The target was the phosphoesterase HXTX from Bacteroidota: MEANPLILTLTLNQEAFDFFTQLRTEYFPPERNYLQAHLTLFHHLPPSENSVLDTLTEICKHQKAMDLEVSDLMSLGNGVAFKIDSQELFELYKHLQSQWEPFLIPQDKQKLRPHITIQNKVKPEVAKETEKEVRQTFNPFRIIGTGFTLWEYMGGPWKLYHQFTFLSE

The starting design was an 86-residue minibinder: MSVLEKRMEAFVENPNAETIYAWYNGADDLYEAMRPFSLEELKRYFKVFLKHKELLKKDGREIMVGQFKHLIKEQKEEDEEERRRR

A model of the two together, with the target as the first chain:
């Protein structure tokens, strides 16, 4: 019996999480909106590798809460996301890639393009209208990465598996 | 190979409602699910999808066509930009 693969997300501060999850409620088709807001780092990690939990645990002994810029909107074609910029997150991601390289899938070996999706699975014209609407009031702002969350991929839905918290200061 | 990559290949090898919906319903983010495919793979998968698009309901057909076109355009633009840098 094969265990489910894991997904790793960067945990957002509560205010940011609530803000983006509310935008998903507004713009993501309700019959397909199974998830709350998230910033995915890795899409397919082996559930049986001790290195996954051990590496995340060790990082969190020293990693402080991470400043992130919400810098722009990003078209997904059939959806809209917010683009996230952080040199610190990029470096953390590269470190994880180097630690986990032997078991990463090709998708997880690519350069990180961090983003937070608020809409997907709509027609392209709907996505263009959403981007236009959101851009009317968009100004870049800052959010905080507060830890890691691991999820079991259940074939569509995600099931919470483990959470790790960064140092507050 | 990820679960979603395996499901796309299963659809391509055996096109039917079960295989296309297993892939389609498994992805929260079609862009991220399809972005790892090469241009050659995207074109191959799109060709098979177009032959069998009635397996999805009408809205799903339009959504999938849009996503394939978006990613194919993105990859072609990257290739063209690479040529200009020479």
């Amino acid at each position: 019996m094969e265990a489910n693969p894991l997904i790793l997300t960067l945990t957002l501060n509560q205010e940011a999480f609530d803000f983006f999850t509310q935008l998903r409620t507004e713009y993501f088709p309700p019959e397909r909106n199974y998830l709350q807001a998230h910033l995915t780092l890795f899409h397919h990690l082996p559930p049986s590798e001790n290195s996954v939990l051990d590496t995340l645990t060790e990082i969190c002994k020293h990693q402080k809460a991470m400043d992130l810029e919400v810098s722009d909107l990003m078209s997904l074609g059939n959806g809209v996301a917010f683009k996230i910029d952080s040199q610190e997150l990029f470096e953390l991601y590269k470190h994880l890639q180097s630690q986990w390289e032997p078991f990463l899938i090709p998708q997880d070996k690519q350069k990180l393009r961090p983003h937070i999706t608020i809409q997907n699975k709509v027609k392209p014209e709907v996505a263009k209208e959403t981007e236009k609407e959101v851009r009317q009031t968009f100004n870049p702002f800052r959010i905080i990465g507060t830890g890691f969350t691991l999820w079991e991929y259940m074939g569509g839905p995600w099931k919470l598996y483990h959470q790790f918290t960064f140092l507050s200061e | 190979m990820s679960v979603l990559e395996k499901r796309m290949e299963a659809f391509v090898e055996n096109p039917n409602a079960e295989t296309i919906y297993a892939w389609y319903n498994g992805a929260d983010d079609l862009y991220e699910a399809m972005r790892p495919f090469s241009l050659e793979e995207l074109k191959r998968y799109f060709k098979v999808f177009l032959k069998h698009k009635e397996l999805l309901k009408k809205d799903g057909r339009e959504i999938m066509v849009g996503q394939f076109k978006h990613l194919i355009k993105e990859q072609k633009e990257e290739d063209e930009e690479e040529r200009r840098r020479r």

At the centre of the site, a binder loop and the start of helix 3 met the target's His115, Thr117, Asn120 and Lys121. Binder helix 5 lay along target residues Leu76 to Asn78 and Lys121 to Lys123, while helices 1 and 2 reached the target's Tyr153. All structures and binding outcomes here were computed, not measured. Each mutant was compared with the baseline, meaning the best design up to that point.

The first mutant carried G66Q in helix 5, where the binder's glycine only grazed target Asn78 and Pro124. The prediction was that, should this mutation be made, recognition of the target would stay about the same. Gln66 rested against Pro124, while binder Arg7 lost its packing on target Gly155. The longer side chain apparently fitted without a net benefit, and the starting design remained the baseline.

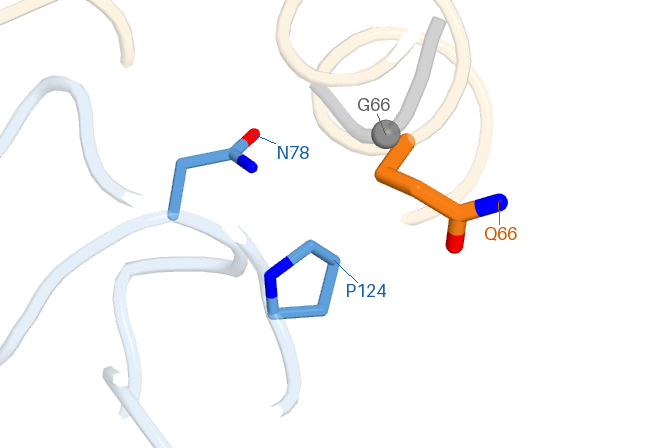
G66Q beside target Asn78 and Pro124, with the old side chain gray, the new one orange and the target's residues blue. Only one of the repeated predictions is pictured each time, with dashes for its possible hydrogen bonds; the text follows the consensus of the predictions, so the two can differ.

E32Y/E62D changed two binder glutamates. Glu32 lay against target His115 and hydrogen-bonded through its backbone to Gln107, while Glu62 formed a salt bridge with target Lys123. In this variant, the modelled interaction was essentially preserved. Tyr32 added packing on target Leu76 and a hydrogen bond to His115, but the shorter Asp62 scarcely reached Lys123, and hydrogen bonds to target Arg113 and Gln110 disappeared. Gains and losses may have cancelled, and neither mutation was kept.

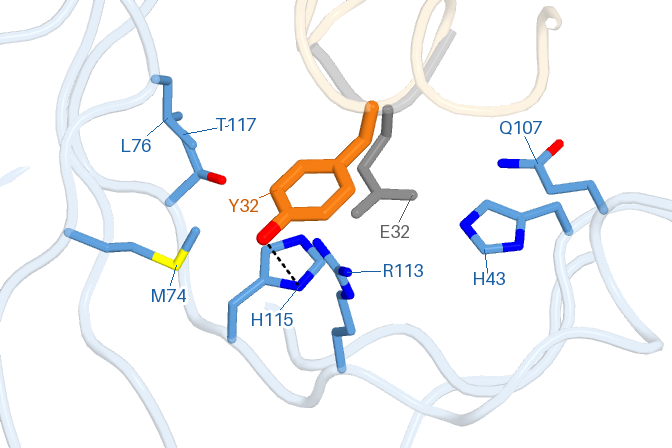
E32Y among target residues including Leu76, Gln107 and His115.

D28P replaced a binder loop aspartate that paired with target Arg24 and lay against Phe28 and Leu35. Predicted affinity showed no real departure from the baseline. Pro28 leaned on target Tyr34 instead, and several contacts shifted elsewhere. The Arg24 salt bridge therefore seemed replaceable, although the proline was not adopted.

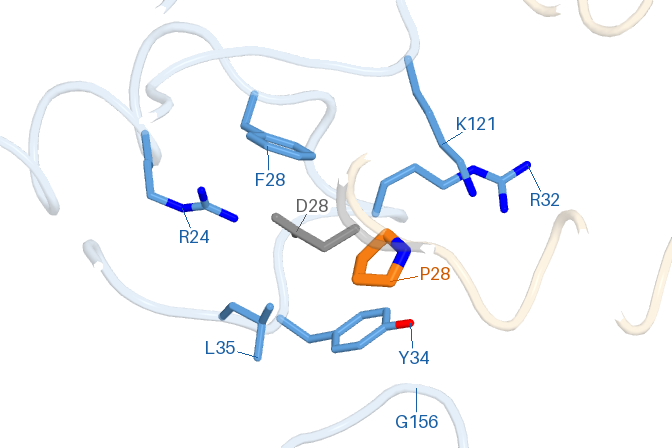
D28P with target Arg24, Phe28, Tyr34 and Leu35.

H70F altered a helix 5 histidine that sat against target Leu76 and Gly77. With this mutation, recognition of the target was expected to improve. Phe70 kept those contacts and extended to target Ser75. A nonpolar ring probably suited this leucine and the neighbouring backbone better than histidine, whose polar nitrogens are costly to take out of water. H70F entered the baseline.

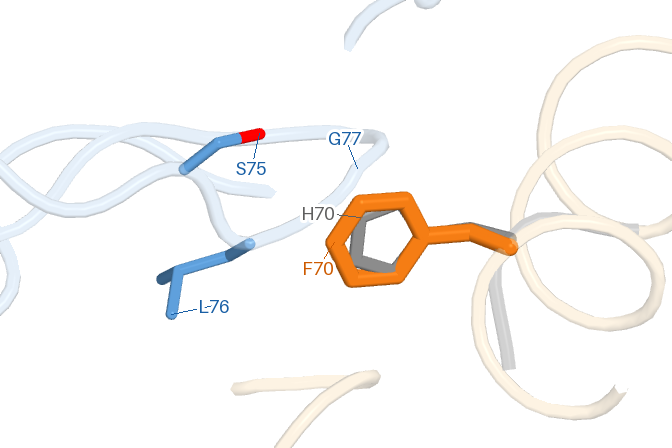
H70F against target Ser75, Leu76 and Gly77.

Y24F/E78D involved binder Tyr24, which held target Lys121 through packing and a backbone hydrogen bond, and binder Glu78, which paired with target Arg113. In this variant, the computed interaction stayed at about its previous strength. Both replacements kept those contacts, and Phe24 also touched target Arg32, though a hydrogen bond to target His115 and packing on Lys123 were lost elsewhere. Neither the tyrosine hydroxyl nor the glutamate's extra length appeared essential. The baseline did not change.

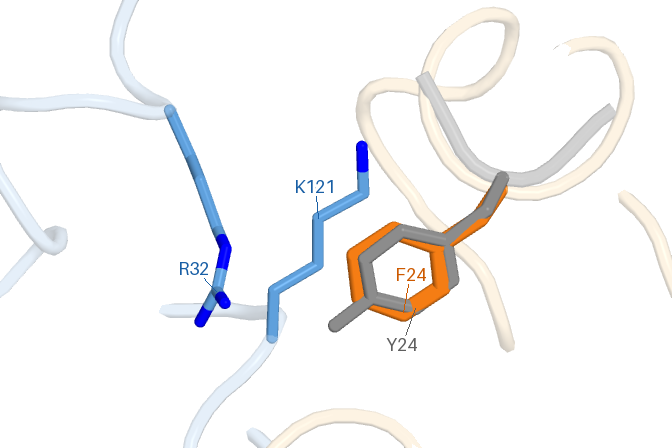
Y24F near target Arg32 and Lys121.

D29N put an amide in place of the binder loop carboxylate that hydrogen-bonded to target Thr117 and Asn120. Predicted affinity fell far below the baseline. The mutant could not be placed reliably on the target, so its contacts could not be read. Asparagine is nearly the same size as aspartate, but it lacks the charge and swaps a hydrogen-bond acceptor for a donor, which suggested that the site depended on the carboxylate itself. Asp29 stayed.

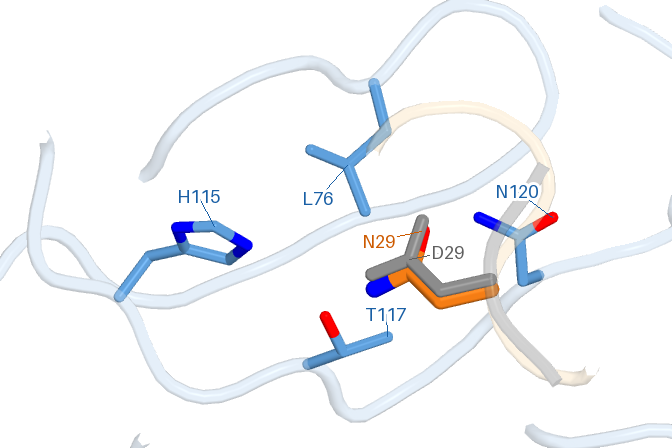
D29N laid onto the earlier design's pose, with target Leu76, His115, Thr117 and Asn120.

D29P exchanged the same partner of target Thr117 and Asn120 for proline. Recognition was predicted to deteriorate sharply with this substitution, and again no trustworthy bound arrangement emerged. Proline has no side-chain hydrogen-bonding group and restricts the backbone, but loss of the carboxylate was the simplest explanation covering both replacements. The mutant was dropped.

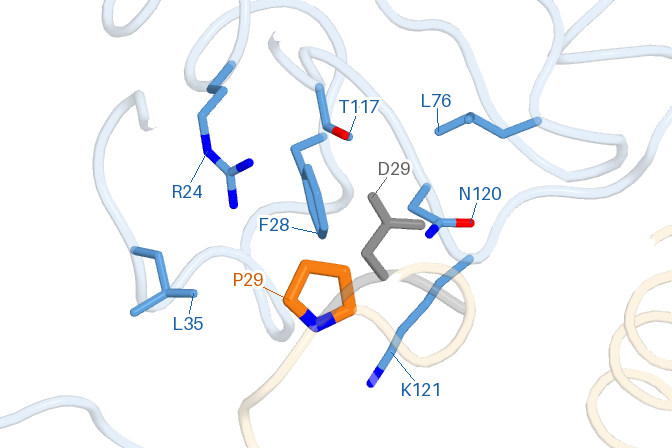
D29P amid target residues including Thr117, Asn120 and Lys121.

F70L replaced the binder ring that covered target Ser75, Leu76 and Gly77. In this variant, the modelled interaction was greatly weakened. Leu70 only brushed Gly77, and binder residues 30 to 32 lost contacts with target Asn120, Met74 and His115. Since both histidine and phenylalanine fared better, a flat ring seemed to matter more than hydrophobicity alone. Phe70 was retained.

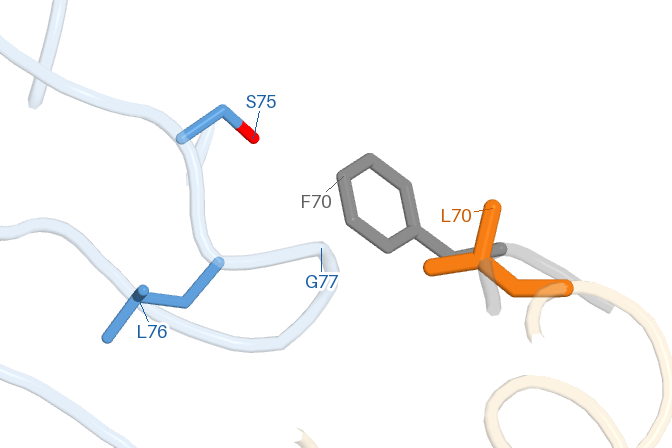
F70L against target Ser75, Leu76 and Gly77.

N16T/G66S changed binder Asn16, a loop residue with no lasting target contact, and Gly66, which lay just within reach of target Asn78 and Pro124. Predicted affinity improved over the baseline. Thr16 likewise made no stable contact, whereas Ser66 hydrogen-bonded to Asn78 and packed against Pro124. Binder Gln67 gained a hydrogen bond to the Asn78 backbone as binder Ile63 lost its backbone bond to that residue. A short hydroxyl group may have supplied a bond that the earlier glutamine had not, but the two mutations were never separated, so neither could take sole credit. Both were carried forward.

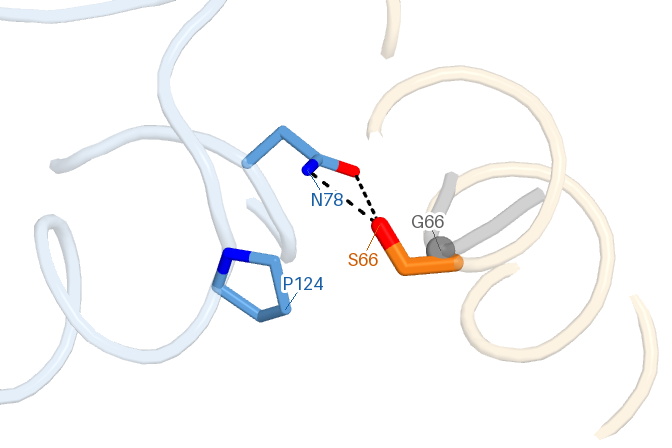
G66S beside target Asn78 and Pro124.

Y31S/I63W shrank one binder side chain and enlarged another. Tyr31 lay on target Met74 and Leu76 and hydrogen-bonded to Arg113, while Ile63 nestled among target Asn78, Lys121, Val122 and Lys123. With both mutations made, recognition was expected to become far poorer. No dependable complex was obtained. Lost packing at position 31 and crowding at 63 were both plausible causes, but they could not be told apart, and the pair was discarded.

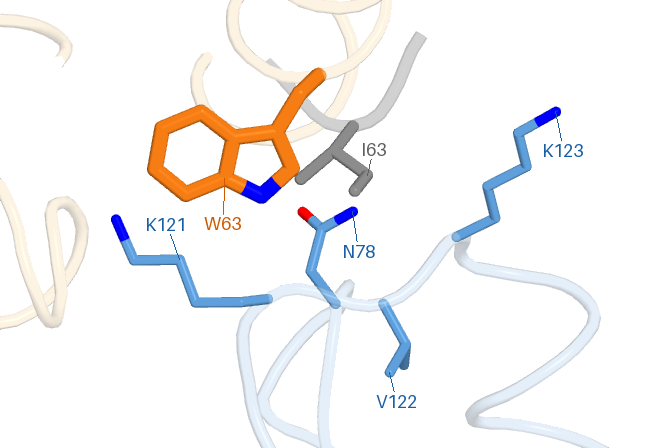
I63W with target Asn78, Lys121, Val122 and Lys123.

D29N was then applied to the updated baseline, where binder Asp29 still bonded to target Thr117 and Asn120. In this variant, the computed interaction was again severely weakened, leaving the binder's placement uncertain. N16T/G66S had evidently not relieved the dependence on the carboxylate, and the aspartate remained.

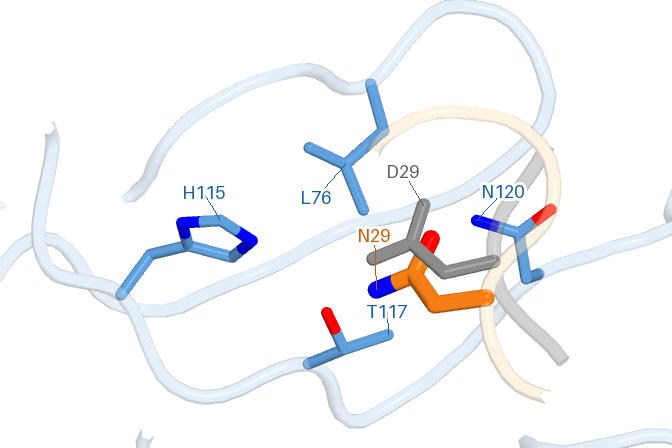
D29N superimposed on the earlier design's pose, near target Leu76, His115, Thr117 and Asn120.

Y31L changed only the binder tyrosine that spanned target Met74, Leu76 and Arg113. Predicted affinity declined steeply from the baseline. Leu31 kept just the Leu76 contact, and binder Asp29, Leu30 and Arg35 lost hydrogen bonds to target Thr117, Asn120 and Gln110, respectively. The tyrosine, which was kept, probably both filled its own patch and held its neighbours in position.

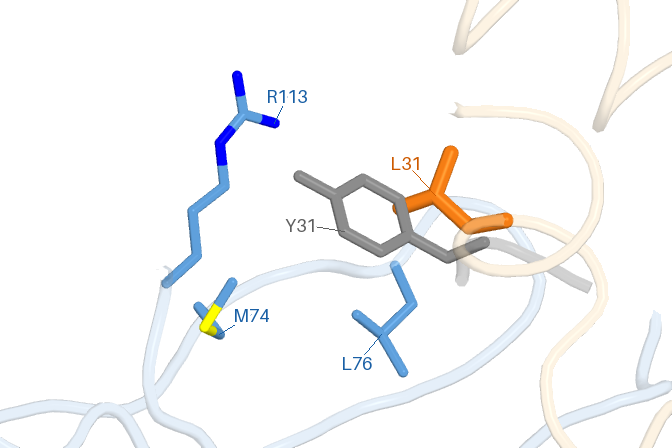
Y31L near target Met74, Leu76 and Arg113.

G26V/E32Q altered binder Gly26, whose backbone bonded to target Tyr153, and binder Glu32, which by then engaged target His43 as well as His115 and Gln107. Should both be made, the prediction ran, recognition would deteriorate greatly. Yet Val26 kept the Tyr153 bond and Gln32 still bonded to the histidines. The Gln107 bond was lost, along with packing on target His115, His44 and Leu35, but these changes did not clearly explain so large a drop. Backbone strain from replacing glycine or the missing negative charge might have contributed. Neither mutation was adopted.

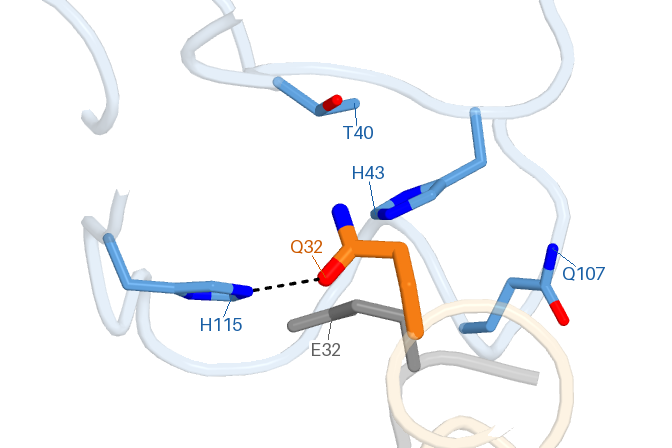
E32Q with target Thr40, His43, Gln107 and His115.

G60D added a carboxylate to helix 5, at a glycine that had no persistent contact with the target. Predicted affinity rose above the baseline. Asp60 formed a salt bridge with target Arg32, and the gain likely came from pairing with that positive charge while leaving the other contacts intact. G60D joined the baseline.

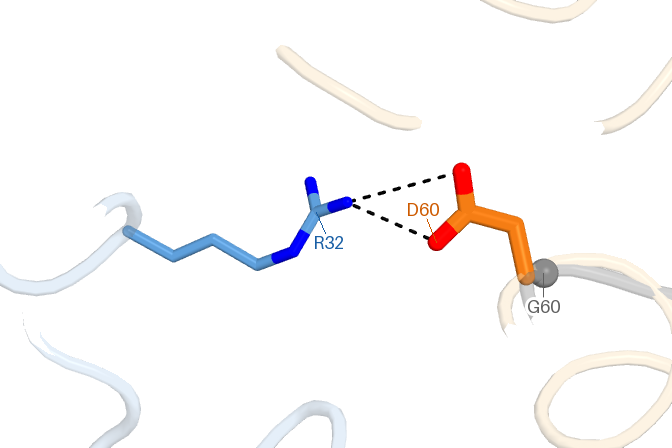
G60D beside target Arg32.

L30H/I63K made two hydrophobic binder residues polar. Leu30 lay against target Lys121 and bonded through its backbone to Asn120, while Ile63 contacted target Asn78 and Lys121 to Lys123. In this variant, the modelled interaction was much weaker. His30 hardly met its former partners, and binder Tyr24 lost its hold on Lys121. Lys63 kept most of the packing and added hydrogen bonds, but brought a positive charge close to the target's lysines. Either disrupted packing or charge repulsion could have been responsible, and the pair was not kept.

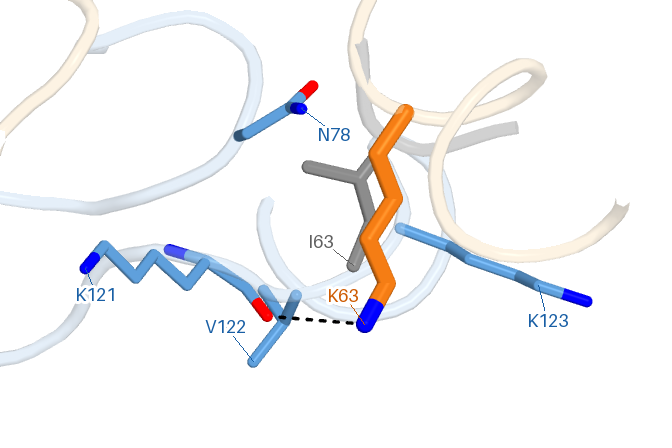
I63K with target Asn78, Lys121, Val122 and Lys123.

The best design of the series carried N16T/G60D/G66S/H70F. Its interface was modelled with confidence, and its predicted binding was far better than that of the start.

Its sequence was: MSVLEKRMEAFVENPTAETIYAWYNGADDLYEAMRPFSLEELKRYFKVFLKHKELLKKDDREIMVSQFKFLIKEQKEEDEEERRRR

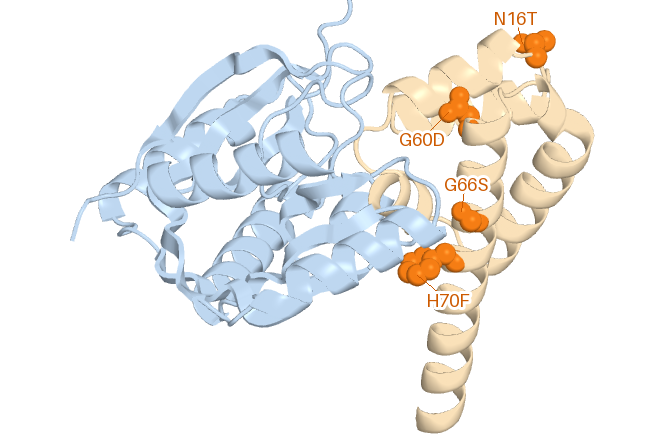
The whole final complex, with the target pale blue, the binder pale orange and the side chains that differ from the start shown as orange spheres.

Taken together, the predictions favored a binder anchored by Asp29, with its carboxylate facing target His115, Thr117 and Asn120, and by Tyr31, with its ring over target Met74 and Leu76. On helix 5 they favored a nonpolar aromatic ring at position 70, against target Leu76 and Gly77, and an acid at 60, opposite target Arg32. Paired mutations gave less certain support to serine at binder position 66, aliphatic side chains at 30 and 63 around target Lys121, glycine at 26 and glutamate at 32, although tyrosine was tolerated there. Binder positions 24, 28, 62 and 78 accepted the replacements tried. The predictions argued against removing the carboxylate at 29, against trading the rings at 31 or 70 for leucine and, more tentatively, against placing bulky or positively charged side chains beside the target's Lys121 to Lys123 loop.